Shaping a minibinder against a cupin protein

The surface this binder covers is a patch of beta strands, bordered by loops and a short helix, on a cupin domain-containing protein from Pseudomonadota. It mixes aromatic, aliphatic and polar side chains.

Target sequence: MSATAPKLAEVFAVLNPDLSVSTVPVTPSIYTDLDTNFDHFKGRVLISEYAFATDWPTWERHPAGDEVVVLLAGRVEMVLRTAEGDASICLDQPGKYVVVPAGTWHTAKTSVPTRMLFVTPGEGTENRTEL

Starting binder, 94 residues: NKFEELLKELFKEFVEEVNKRLGKSTIIQAPAMSQAYQALEDILKKAFDKGSFSSGSISKEDIERILKANGITELSVLYEIAIEVVEKFLKRHQ

Modelled complex:
Amino acid sequence: MSATAPKLAEVFAVLNPDLSVSTVPVTPSIYTDLDTNFDHFKGRVLISEYAFATDWPTWERHPAGDEVVVLLAGRVEMVLRTAEGDASICLDQPGKYVVVPAGTWHTAKTSVPTRMLFVTPGEGTENRTEL
Amino acid sequence: NKFEELLKELFKEFVEEVNKRLGKSTIIQAPAMSQAYQALEDILKKAFDKGSFSSGSISKEDIERILKANGITELSVLYEIAIEVVEKFLKRHQ
Repeated sequence: MSATAPKLAEVFAVLNPDLSVSTVPVTPSIYTDLDTNFDHFKGRVLISEYAFATDWPTWERHPAGDEVVVLLAGRVEMVLRTAEGDASICLDQPGKYVVVPAGTWHTAKTSVPTRMLFVTPGEGTENRTEL
Repeated sequence: NKFEELLKELFKEFVEEVNKRLGKSTIIQAPAMSQAYQALEDILKKAFDKGSFSSGSISKEDIERILKANGITELSVLYEIAIEVVEKFLKRHQ
């Protein structure tokens, strides 16, 4: 057992329906592990960190609940497709965040190295190249 | 340009196949799709290295190596999907 706390980008946390937390190493099999080891993610929330430096190539949505996205470094324009049209929310300061309502198609745009923390009810997550 | 159009077509087919196979229980987040997009771009660049798909310039071994270089190994559910989609795409475009 390591005496040091793991980095979120290297070990994800899963909040289970009973509010206990499981940890999951980020390996090439991560998505298979999340699906098969957590009852197809029913009732679970994934706490994860990702780095990127360019626009996301897909839109995504999470039908199971609201998502929280927190900027850790860099700068990002979060684009949410709402009933009133596309809403752009600029996260330009570490600690700024956005709540993405359940079922809302969203994507991210950036041109700089960016890291974000996600709190995601992952059951039924969808990805599309275009809406 | 033609390369960008082909990359968009390839990636769209990849995402569609992922959705088809993993459907109801997908937990793959969009930033992870960025990794797959980069792998497919690298594969396509390799396939055009000699200016044509018809050259047979990329092997299954080449595809696998590029996937692994982008963090997509045989442990990933995306690995087999990517290989199958790429091979079908290249055959269709000769």

Every structure and outcome here is a computed prediction, with nothing measured in a lab. Residues are the binder's unless marked as the target's.

1. Problem: Swap E to D at position 16, which has no steady contact, and T to D at position 73, against target P28. Is the pair worth keeping? Solution: Yes, predicted binding improves, and this becomes the working design. S76 joins D73 on target P28, while K12 loses its salt bridge to target E130. The contacts don't explain the gain, and neither swap can claim it alone.

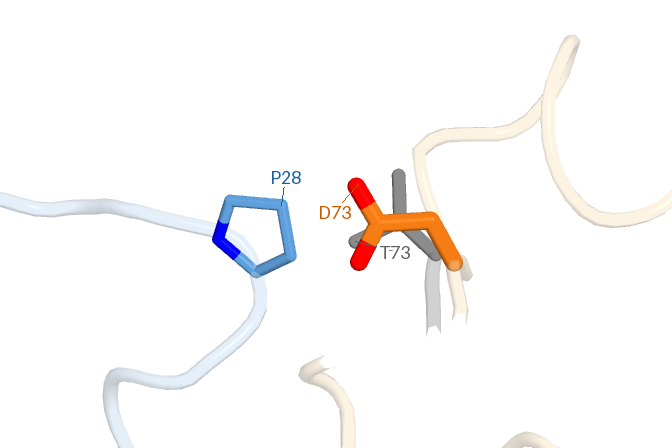
T to D at position 73 beside target P28, with the old side chain gray, the new one orange and the target blue. These views use one predicted model apiece and draw its polar contacts as dashes; the description keeps to bonds found in a majority of the models.

2. Problem: Swap F to L at position 11, I to L at position 28 and Q to L at position 29. F11 rests on target P57, T58 and T129, I28 meets target Y31 and N127, and Q29 hydrogen-bonds to target S48, Y50 and T120. Is this bad news? Solution: Yes, predicted binding suffers badly. L28 keeps its partners, but L11 retains only target T129 and L29 cannot form side-chain hydrogen bonds. Either loss could matter.

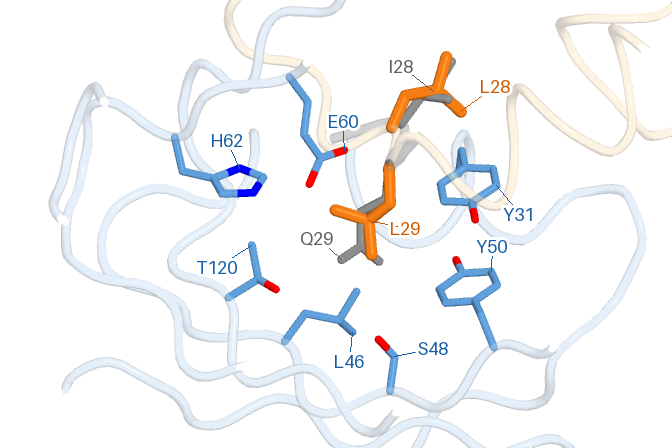
Q to L at position 29 and I to L at position 28, near target Y31, S48, Y50 and T120.

3. Problem: Swap K to Y at position 12 and V to G at position 15. K12 grazes target T129, and V15 sits against it. Is association disrupted? Solution: Yes, severely in the prediction, which cannot place the binder reliably. Glycine may remove packing and loosen the first helix, though tyrosine could share the blame.

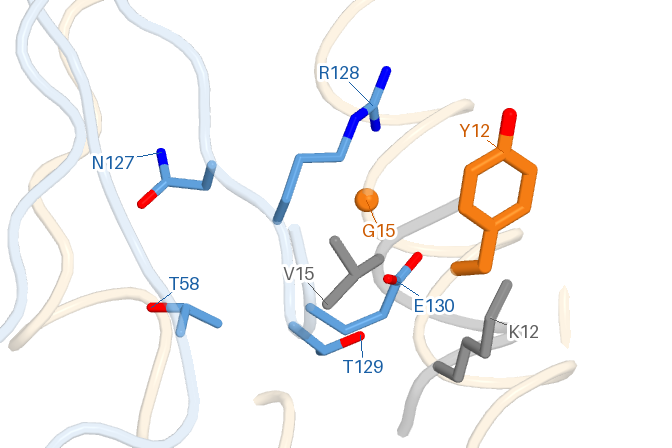
V to G at position 15 and K to Y at position 12, near target T129 and E130.

4. Problem: Swap I to F at position 27, a loop residue touching target Y31, L34, F41 and G122. Is binding diminished in this variant? Solution: No, predicted binding is enhanced, and F27 enters the working design. The ring leaves target Y31 but adds target L46, T120 and T125, probably filling this largely hydrophobic pocket better.

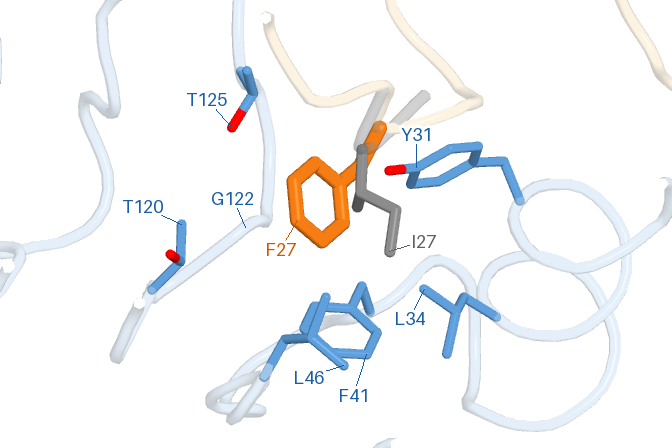
I to F at position 27 among target L34, F41, L46 and T120.

5. Problem: Swap K to T at position 12, which brushes target T129 and E130, and S to T at position 76, against target P28. Would these be worth adopting? Solution: No, predicted binding declines. T76 hydrogen-bonds to the backbone of target P28 and K8 gains a salt bridge to target E130, so the contacts leave the decline unexplained.

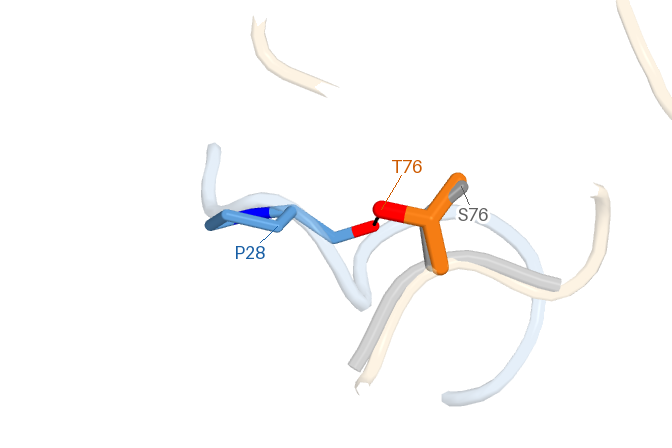
S to T at position 76 beside target P28.

6. Problem: Swap S to N at position 25, which skims target D35 and H40, and L to F at position 75, resting on target S29. Frankly, does binding suffer? Solution: No, the prediction is about neutral, and the working design stands. Both new loop residues touch only lightly, suggesting that the extra bulk finds little to hold.

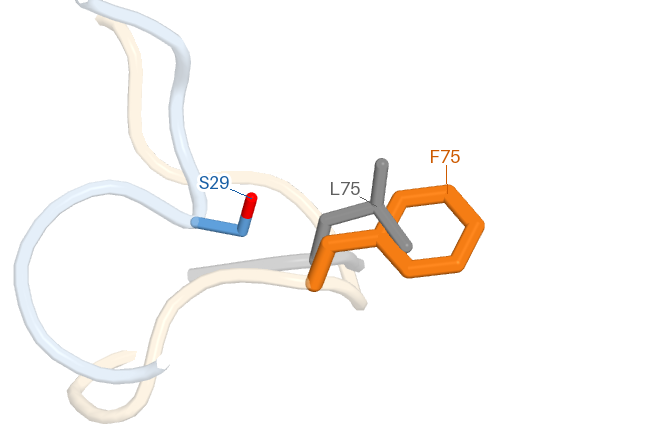
L to F at position 75 beside target S29.

7. Problem: Swap F to L at position 11, on target P57, T58 and T129, and L to E at position 75, on target S29. Does this disrupt association? Solution: Yes, modelled association weakens sharply. L11 holds only target P57, and E75 makes only glancing contact. Both variants with L11 fare badly, suggesting that the broader ring matters, though neither isolates it.

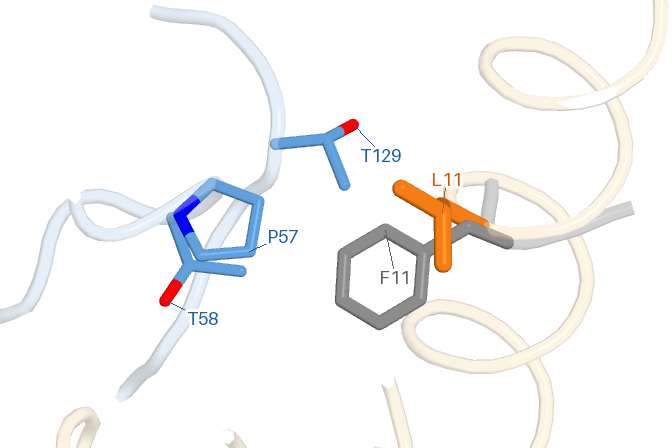
F to L at position 11 near target P57, T58 and T129.

8. Problem: Swap K to L at position 2, without steady contact, and Q to H at position 29, now hydrogen-bonded to target Y31 and S48. Is binding diminished? Solution: Yes, predicted binding is greatly diminished. H29 bonds to target E60 and T120 instead, while F27 loses target L34. The rigid ring may suit this polar site less well than a flexible amide.

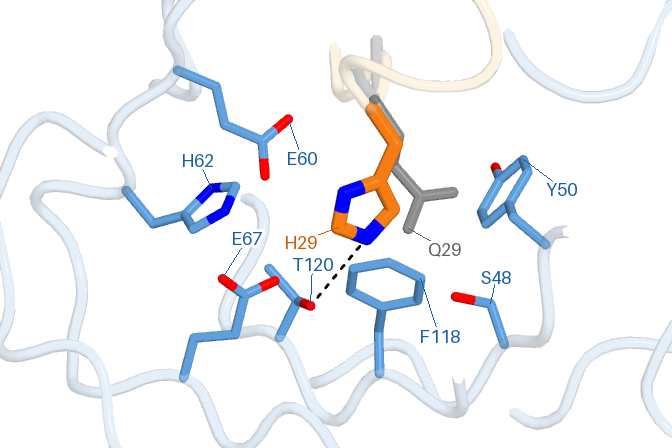
Q to H at position 29 among target S48, Y50, E60 and T120.

9. Problem: Swap N to Y at position 19, A to G at position 30 and D to Q at position 73. N19 bonds to the backbone of target N127, A30 nestles against target W56 and E60, and D73 meets target P28. Is this set worth keeping? Solution: No, predicted binding falls steeply. Y19 adds contacts with target E126 and N127 and Q73 keeps its partner, but G30 loses its packing. The missing methyl may be only part of the cost.

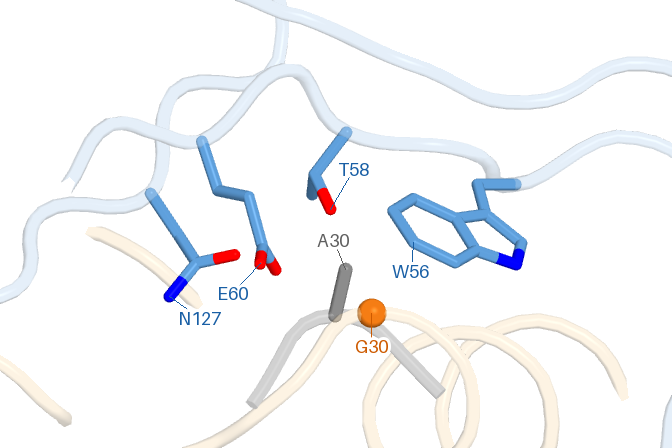
A to G at position 30 near target W56 and E60.

10. Problem: Swap D to Y at position 73, in the loop against target P28. Is that bad news? Solution: Yes, predicted binding suffers. Y73 still touches target P28, but S76 no longer does. Perhaps a compact side chain lets this loop settle better.

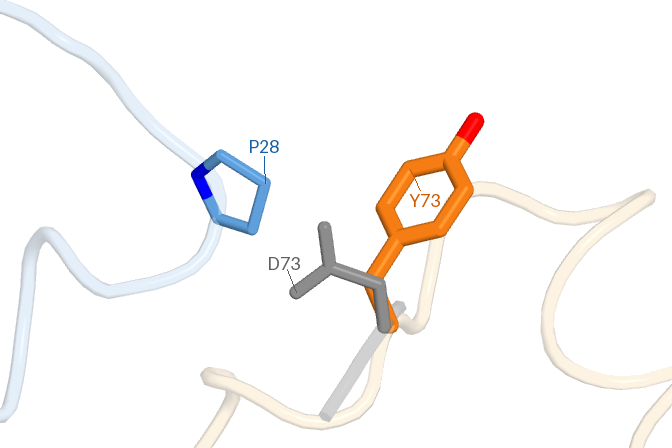
D to Y at position 73 beside target P28.

11. Problem: In the second helix, swap A to G at position 30, on target W56 and E60, and A to L at position 32, on target Y31. Is association disrupted? Solution: Yes, computed association is far weaker. L32 stays on target Y31, but G30 loses its packing and F27 slips off target L34. Leucine may crowd the site while glycine leaves a gap.

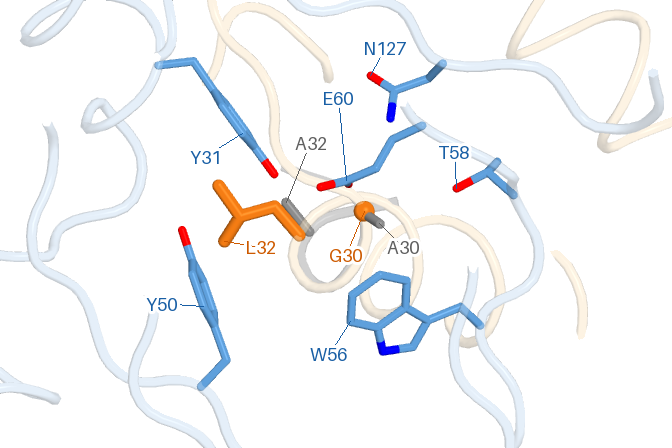
A to G at position 30 and A to L at position 32, near target Y31, W56 and E60.

12. Problem: Swap only A to G at position 30, where alanine meets target W56 and E60. Is binding diminished in this variant? Solution: Yes, predicted binding is diminished. The backbone hydrogen bond to target E60 survives but the packing goes, so the methyl probably supplies fit and helix stability. The drop is milder than in variants 9 and 11, suggesting that their other swaps add harm.

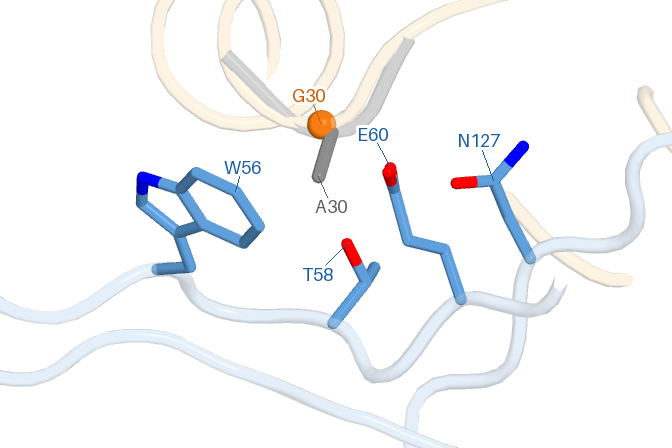
A to G at position 30 with target W56, T58, E60 and N127.

13. Problem: Swap T to Y at position 26, Q to S at position 29 and S to W at position 76. T26 leans on target Y31, Q29 engages target Y31, S48 and Y50, and S76 meets target P28. Are these worth adopting? Solution: No, predicted binding drops heavily, and the binder shifts. Y26 makes only faint contact, W76 gains a backbone bond to target P28, and the serine at 29 misses target S48, perhaps for lack of reach.

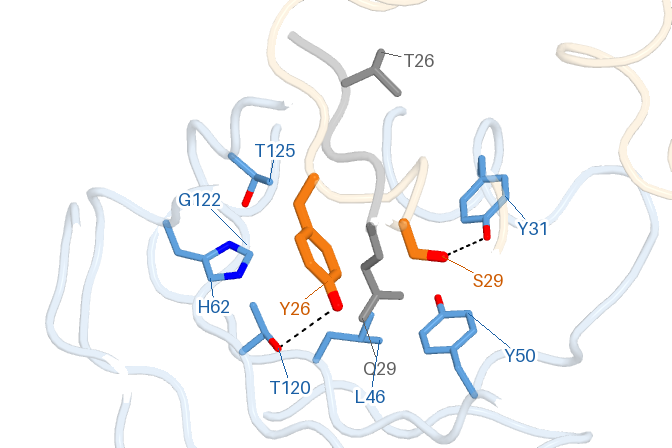
Q to S at position 29 and T to Y at position 26, near target Y31, Y50, G122 and T125.

14. Problem: Swap T to N at position 26, resting on target Y31. Is this bad news for binding? Solution: Yes, predicted binding suffers. N26 forms a backbone hydrogen bond with target T125 but leaves target Y31, and F27 loses target T120 and T125. Branched threonine may help position its aromatic neighbour.

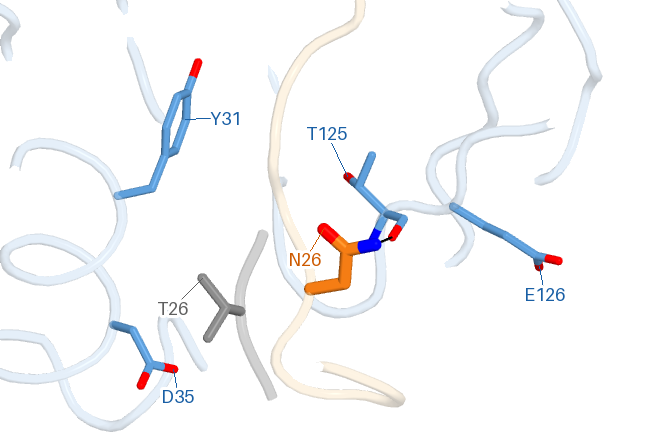
T to N at position 26 near target Y31 and T125.

15. Problem: Swap I to M at position 28, on target Y31 and N127, A to H at position 30, on target W56 and E60, and S to N at position 76, on target P28. Does this disrupt association? Solution: Yes, modelled association weakens. M28 and N76 keep their partners and H30 reaches target Y50, F52 and F118, but Q29 changes hydrogen-bond partners and P31 loses target W56. Histidine may win its contacts at its neighbours' expense.

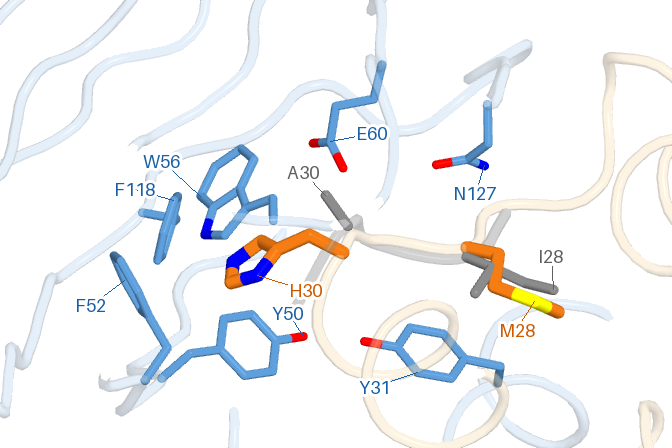
A to H at position 30 and I to M at position 28, near target Y31, Y50, F52 and W56.

16. Problem: Along the second helix, swap M to Y at position 33, S to L at position 34 and K to E at position 46. M33 meets target N127, S34 grazes target W56 and P57, and K46 has no steady contact. Is binding diminished? Solution: No, predicted binding is enhanced, and all three enter the working design. Y33 adds target T58, binder L34 covers target F52 and P57, and E46 stays clear. Broader nonpolar packing probably helps, though no swap is isolated.

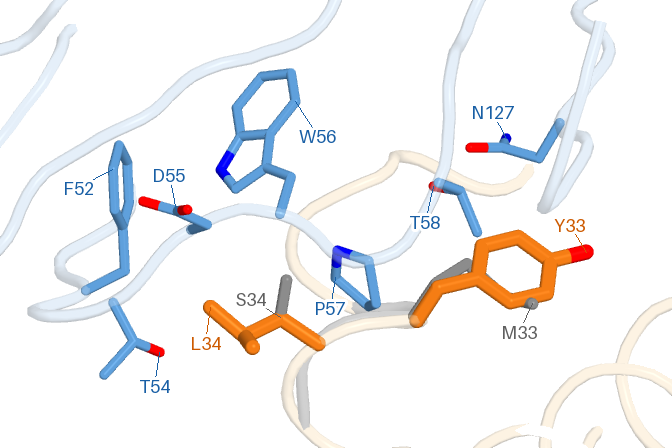
S to L at position 34 and M to Y at position 33, near target F52, P57, T58 and N127.

Variant 16 is the best overall, carrying forward the swaps of variants 1 and 4. Its interface is confidently modelled, and its predicted binding is far better than the starting design's.

Final sequence: NKFEELLKELFKEFVDEVNKRLGKSTFIQAPAYLQAYQALEDILKEAFDKGSFSSGSISKEDIERILKANGIDELSVLYEIAIEVVEKFLKRHQ

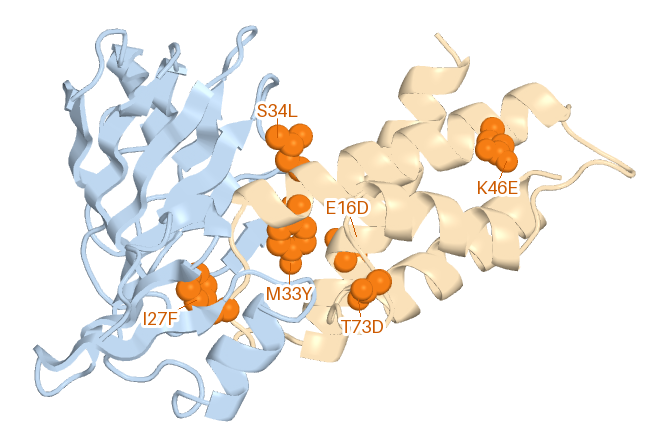
The whole final complex, with the target pale blue, the binder pale orange and side chains that differ from the start as orange spheres.

So what does this target want? The predictions favor an interface centred on binder positions 26 to 34: threonine at 26 against target Y31, an aromatic ring at 27 among target L34, F41 and L46, glutamine at 29 reaching target S48, and alanine at 30 against target W56 and E60. With less certainty, because their swaps come in groups, they favor tyrosine at 33 on target T58, leucine at 34 on target F52 and P57, phenylalanine at 11 and valine at 15 on target T129, and small polar residues at 73 and 76 beside target P28.

They disfavor glycine at 30, asparagine at 26 and tyrosine at 73, and every variant replacing F11 or Q29 fares badly. An extra hydrogen bond alone is no reason to expect tighter binding, especially when nearby packing is lost.